The binder covers a largely helical surface of a Bacteroides phage gp6-like head-tail connector protein, where tyrosines, prolines and aliphatic side chains lie beside polar and charged groups.

Target sequence: MRYVTVEDIKKHLYIDFEADDYIIADSIDAAQSIIEKYLNVKLSDLVVDEQLPYPILQAIKIMTGNLYNNRESVAFNSVPYRVPFSFEYLIQPYKNYKRGTEI

Starting design: SEEKRKKLIELAKDSEKAAKNLPKTLPQMLKLAAKKIKEADSVEDGGQILRNAIIGMVAAVQEFYKDHTGQAEHILQ

The two are predicted to dock like this:
């Protein structure tokens, strides 16, 4: 399930063409997965009043843009870590720490 | 520049939608922080949890500003 649209991402990245819509869609899916793993939650657990909180929505857009902009240099097992400092600040309040896994 | 005016109107609507979501988010961050502080192993850990929540609130407001002003500037170029 996607919580942002390809059009939302295109507005965020100033993209005016359709050729990369498929790549953008895949990047949304990857960004949402990365955020879920980092926070140790399902995004559905963060929904309030039928919406994701604004910080999570923006984090999805930021990570999607990072994956999209670095698509030619990215392998499946690597993540571009030049994500802005604000990305982590946005999402860290929602992190769910598992008992016994502190790393 | 009727095209630019149309894009600015659309951006204003997107901005209103985000502006309605953002105020709901900030109290939620503090509520989560309070719960985590109660469960923290030390006062020092509790202090860091509160700092992180406040930084997160500032980051959320900053991202709203950057994204929506950046979109407006892009439309006007």
């Amino acid at each position: 399930m996607r919580y942002v649209t390809v059009e939302d991402i295109k507005k965020h990245l100033y993209i005016d063409f359709e050729a990369d819509d498929y790549i953008i869609a895949d990047s949304i899916d990857a960004a949402q997965s990365i955020i879920e793993k980092y926070l140790n939650v399902k995004l559905s657990d963060l929904v309030v009043d039928e919406q994701l909180p604004y910080p999570i929505l923006q984090a999805i857009k930021i990570m999607t843009g990072n994956l999209y902009n670095n698509r030619e240099s990215v392998a499946f097992n690597s993540v571009p870590y030049r994500v802005p400092f604000s990305f982590e600040y946005l999402i860290q309040p929602y992190k769910n720490y598992k008992r016994g896994t502190e790393i | 520049s009727e095209e630019k005016r149309k894009k600015l109107i659309e951006l204003a609507k997107d901005s209103e939608k985000a502006a309605k979501n953002l105020p709901k988010t900030l109290p939620q961050m503090l509520k989560l922080a309070a719960k985590k502080i109660k469960e923290a192993d030390s006062v020092e850990d509790g202090g860091q949890i509160l700092r992180n929540a406040i930084i997160g609130m500032v980051a959320a407001v900053q991202e709203f500003y950057k994204d929506h002003t950046g979109q407006a500037e892009h439309i006007l170029q």

Two binder helices make the contacts. The first runs from the target's Lys11 past Tyr54 to Tyr94, and the second returns along Tyr89 and Leu90 to Gln58, His12 and Tyr14. All structures and effects described here are model predictions, untested by experiment. Each round mutates the reference, the best binder so far.

Binding after the first mutation, Asp67Pro, is predicted to be far weaker. In the second helix, Asp67 hydrogen-bonds to the target's His12 and Gln58, whereas the variant cannot be placed reliably on the target. Proline lacks the carboxylate and probably distorts the helix as well.

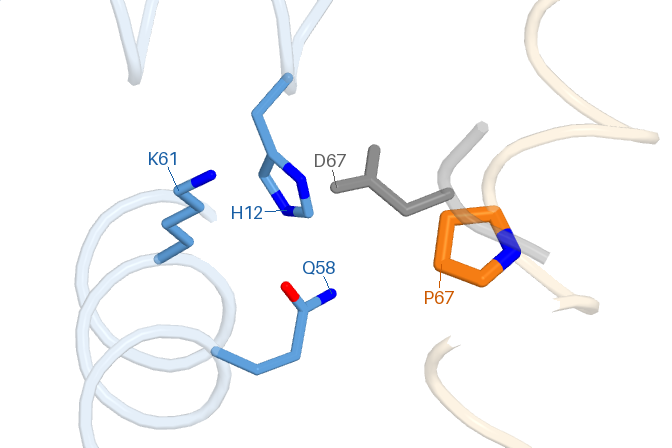
Asp67Pro beside the target's His12, Gln58 and Lys61, with the old side chain gray, the new one orange and target residues blue. The close-ups each come from a single predicted structure, whose polar contacts are dashed; a bond that most other predictions lack is treated as absent in the text.

Against the reference, Asp14Ser, Lys36Asp and Asp67Asn together likely lose on predicted binding. Ser14 gives up a salt bridge to the target's Lys11, Asp36 exchanges hydrogen bonds to the backbone of Pro93 and Lys95 for contact with Tyr97, and Asn67 only grazes its target neighbours. Several polar contacts vanish at once, so no single mutation can be blamed.

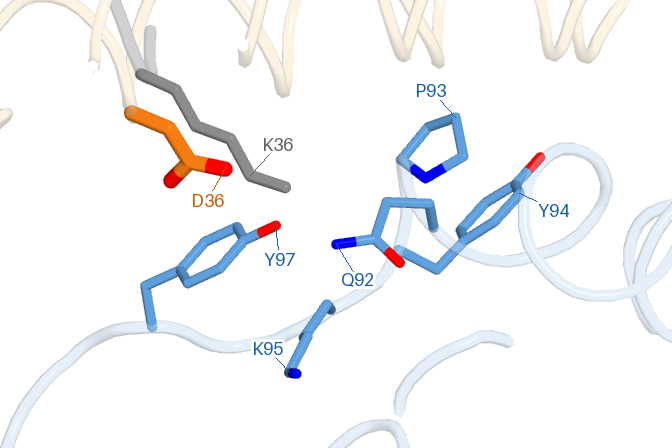
Lys36Asp beside the target's Pro93, Lys95 and Tyr97.

The variant combining Ala59Leu, Ala60Ser and Phe64Ile roughly ties on predicted affinity. Leu59 lies against the target's Ser86 and Tyr89 instead of Leu90, Ser60 stays on Pro55, and Ile64 covers Tyr54 and Gln58 without the former backbone hydrogen bond to Tyr54. This part of the second helix seems to tolerate repacking, although gains and losses may cancel.

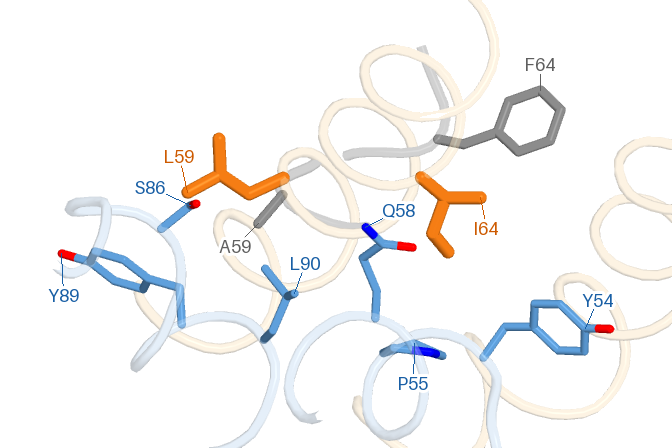
Ala59Leu and Phe64Ile with the target's Tyr54, Gln58, Ser86, Tyr89 and Leu90.

Asp67Glu brings a predicted affinity gain. Glutamate preserves the hydrogen bonds to the target's His12 and Gln58 and now also packs against these residues. Its extra methylene plausibly lets the same acidic group reach its partners while filling more of the gap. This variant becomes the reference.

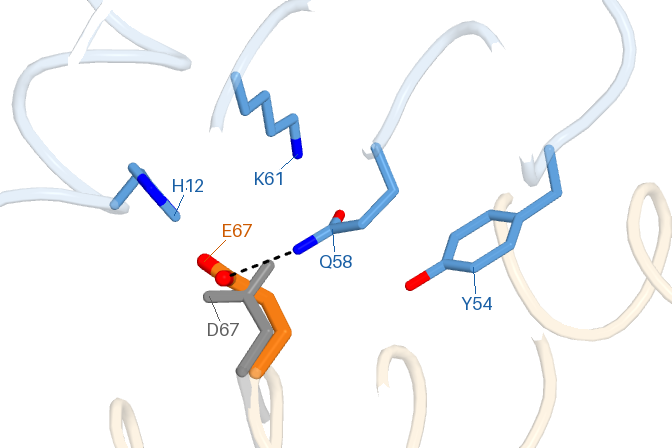
Asp67Glu with the target's His12, Tyr54, Gln58 and Lys61.

Binding after Glu67Phe is computed to be much weaker. The ring still rests on the target's His12, but the hydrogen bonds from this position to His12 and Gln58 disappear. Despite new hydrogen bonds from the binder's Glu63 and Gln71, bulk appears to be a poor substitute for the carboxylate.

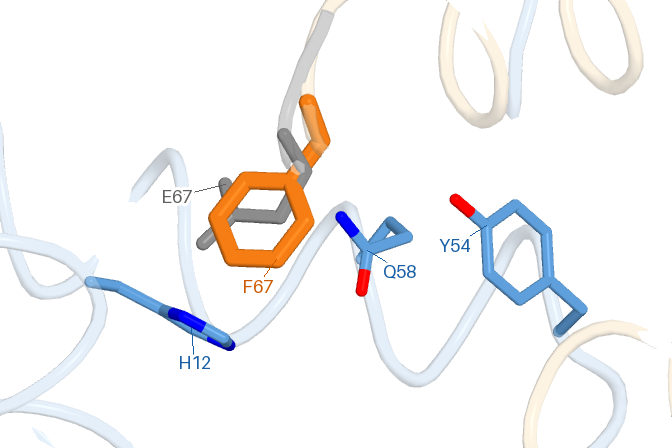
Glu67Phe with the target's His12, Tyr54 and Gln58.

Gly70Gln likely loses to the reference on modelled binding. The backbone of Gly70, late in the second helix, hydrogen-bonds to the target's Tyr14, which glutamine merely brushes. The binder's Glu67 and Gln71 also lose packing, suggesting that a side chain here hinders close approach.

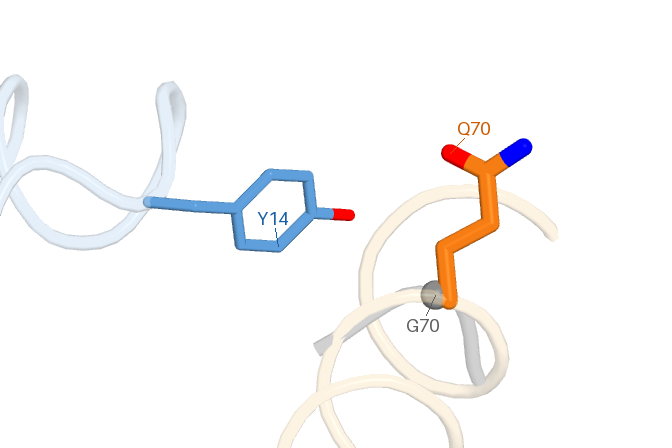
Gly70Gln beside the target's Tyr14.

The Lys36Gln variant is about level with the reference on predicted affinity. From the first helix, glutamine keeps the hydrogen bond to the backbone of the target's Lys95, drops that to Pro93 and leans on Tyr97. A neutral donor apparently serves about as well as a charged one.

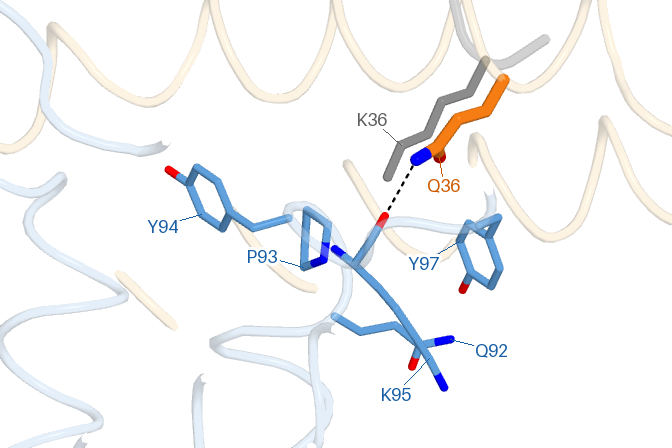
Lys36Gln beside the target's Pro93, Lys95 and Tyr97.

For Asn21Gly, Lys24Leu and Glu67Arg together, the prediction is a large affinity loss. No dependable binding arrangement emerges. The mutations remove Asn21's hydrogen bonds to the backbone of the target's Leu52 and Tyr54, replace a lysine that only skims Asp49 and Gln51, and reverse the charge facing His12 and Gln58. Their individual costs cannot be separated.

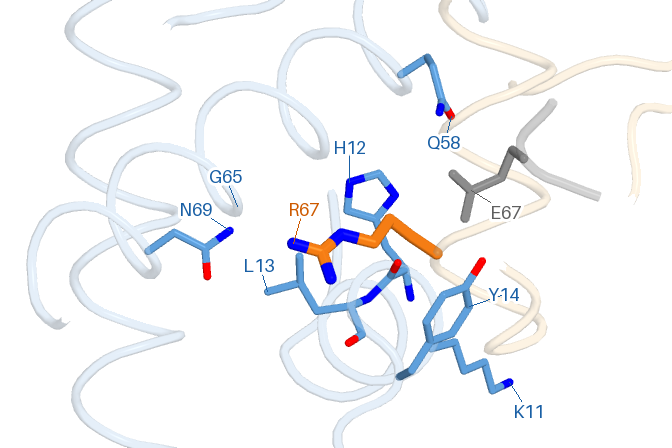
Glu67Arg, with the variant laid onto the reference's pose, near the target's Lys11, His12, Tyr14 and Gln58.

Binding after Phe64Lys is expected to be far weaker. Phe64 packs against the target's Tyr54 and hydrogen-bonds to it through the binder's backbone, but with lysine the complex is too uncertain to describe. Since isoleucine was tolerated in combination, the position probably needs nonpolar character more than an aromatic ring.

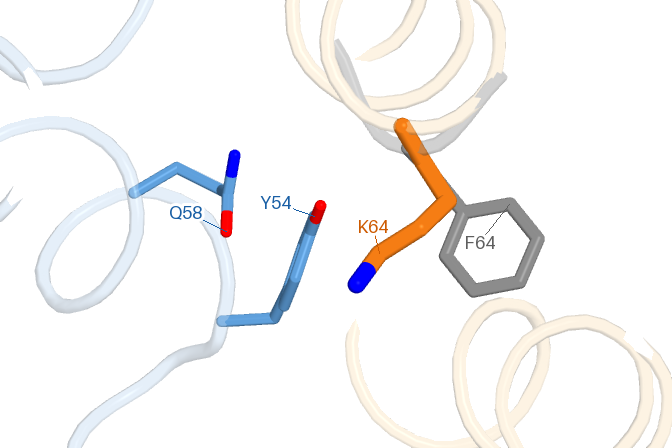
Phe64Lys beside the target's Tyr54 and Gln58.

Against the reference, Thr25Ser likely wins on predicted binding, and by a wide margin. In the first helix, threonine touches the target's Pro53 and Pro55, while serine touches only Pro55. Elsewhere, the binder's Lys36 and Asn52 gain hydrogen bonds with Gln92. Removing a methyl group may let the helices settle more favourably, though the local contacts do not explain so large an effect. Ser25 is carried forward.

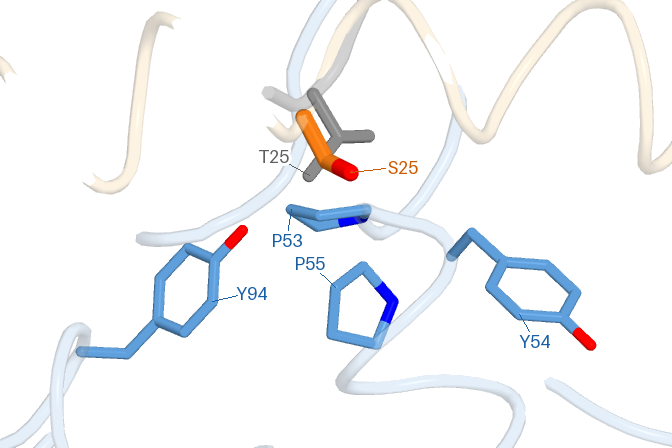
Thr25Ser with the target's Pro53, Tyr54, Pro55 and Tyr94.

The Glu67Thr variant loses heavily on computed affinity. Threonine still hydrogen-bonds to the target's Gln58 but no longer engages His12. Polarity alone seems insufficient, as this short, neutral side chain fails to bridge the pair in the way aspartate and glutamate do.

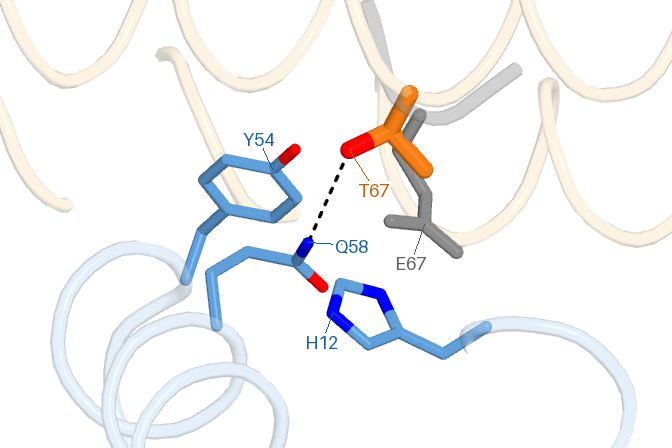
Glu67Thr with the target's His12, Tyr54 and Gln58.

Leu22His gives a large predicted affinity loss. Both side chains pack from the first helix onto the target's Tyr54, but the binder's Lys36 and Asn52 lose their hydrogen bonds with Gln92. A polar ring may fit this nonpolar contact poorly and shift the binder, although the cause is not evident at the site itself.

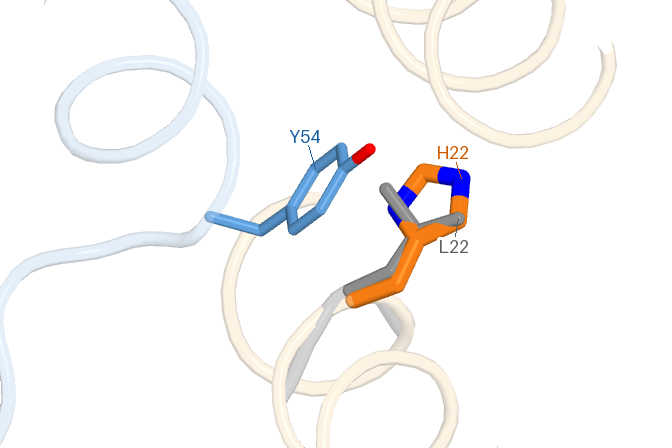
Leu22His beside the target's Tyr54.

Predicted binding after Ala59Val is about the same. Valine retains alanine's contact with the target's Leu90 and adds one with Ser86. There appears to be room for a larger aliphatic group, with little reward for filling it, and the reference stands.

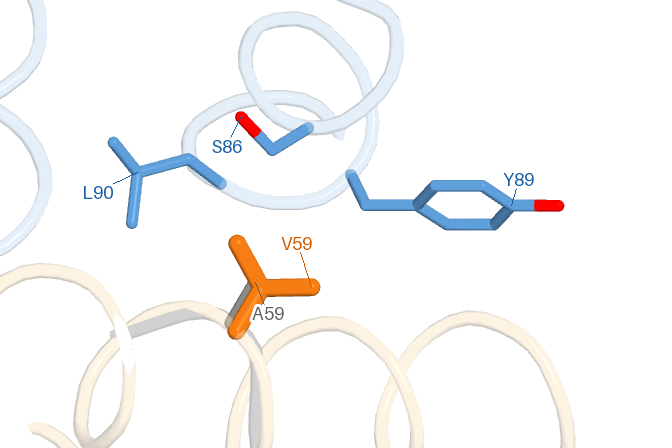
Ala59Val with the target's Ser86, Tyr89 and Leu90.

Pro23Leu, Lys31Asn and Ala59Val together likely beat the reference on modelled binding. Val59 again meets the target's Ser86 and Leu90, while binder positions 23 and 31 make no lasting target contact before or after. However, the binder's Ser25 gains a hydrogen bond to the backbone of Tyr54, and its Gln28 gains one to Tyr94. Because Ala59Val alone tied, the gain probably involves at least one of the other mutations, perhaps through a more regular first helix without proline. All three enter the reference.

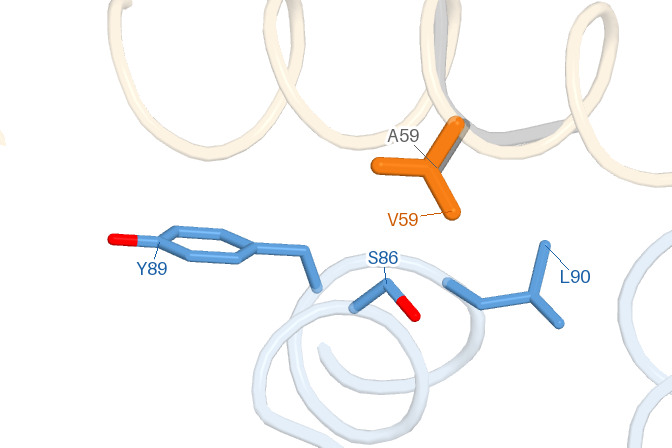
Ala59Val with the target's Ser86, Tyr89 and Leu90.

The Asn52Tyr variant essentially ties on predicted affinity. In the second helix, tyrosine keeps the packing on the target's Tyr89, but the backbone hydrogen bond to Gln92 is lost. New contacts from the binder's Gln28 and Asn31 to the target's C-terminal end may offset this, and the mutation is not retained.

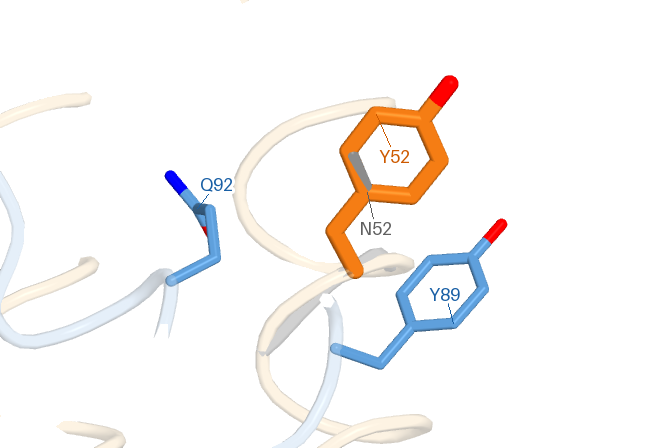
Asn52Tyr beside the target's Tyr89 and Gln92.

Combining Ala18Phe, Glu63Asp and Glu67Leu yields a steep fall in predicted affinity. Phe18 remains on the target's Tyr54, and Asp63 trades contact with Ile62 for hydrogen bonds to Tyr54 and Gln58. Leu67 scarcely reaches His12 and Gln58. Losing the carboxylate there is a plausible cause given earlier rounds, but the other mutations may contribute.

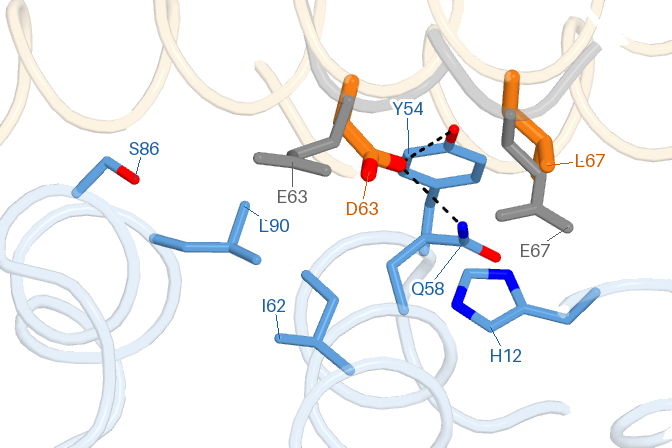
Glu63Asp and Glu67Leu with the target's His12, Tyr54, Gln58 and Ile62.

Binding after Ala18Asn, Asn21Gln and Ala60Phe is predicted to be far weaker. Asn18 adds a hydrogen bond to the target's Tyr54, and Phe60 presses on Tyr54, Pro55 and Leu90, which alanine hardly touched. Gln21, however, bonds to Gln51 instead of the backbone of Leu52 and Tyr54, and the binder's Leu22 and Ser25 lose their interactions with Tyr54. The three larger side chains may collectively crowd this tyrosine.

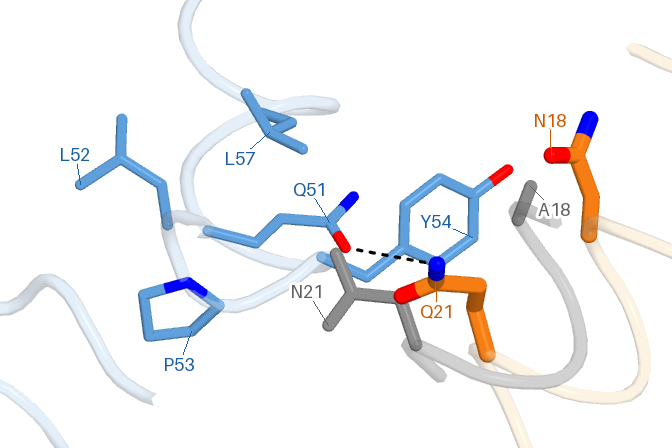
Asn21Gln and Ala18Asn with the target's Gln51, Leu52, Pro53 and Tyr54.

The best design overall therefore carries Pro23Leu, Thr25Ser, Lys31Asn, Ala59Val and Asp67Glu. Its interface is modelled with confidence, and its predicted binding is far stronger than that of the starting design.

Final design: SEEKRKKLIELAKDSEKAAKNLLKSLPQMLNLAAKKIKEADSVEDGGQILRNAIIGMVVAVQEFYKEHTGQAEHILQ

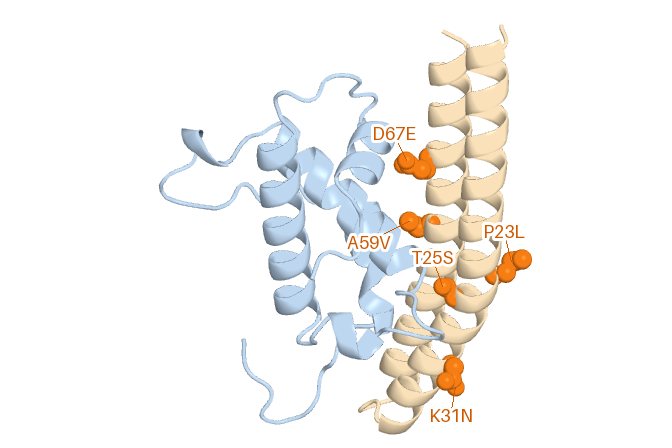
The final complex, with the target pale blue, the binder pale orange and side chains that differ from the start as orange spheres.

For this target, the predictions favour an acidic residue at binder position 67, preferably glutamate, bridging the target's His12 and Gln58. Around the target's Tyr54 they favour nonpolar packing from Leu22 and Phe64, with serine rather than threonine at position 25. Asn21, bonded to the target backbone, and the small Ala18 and Ala60 are worth keeping, although they were only changed in combinations. Glycine suits position 70, near the target's Tyr14. The final interface also includes salt bridges from the binder's Glu10 and Asp14 to Lys11, and packing from its Met29 and Leu32 onto Tyr94.

There is more latitude at binder position 36 (lysine or glutamine), 52 (asparagine or tyrosine) and 59 (alanine or valine), and Leu23 and Asn31 are favoured as part of their combination with Val59. The predictions argue against removing the carboxylate at 67, placing lysine at 64, histidine at 22 or glutamine at 70, and enlarging several side chains around the target's Tyr54 at once.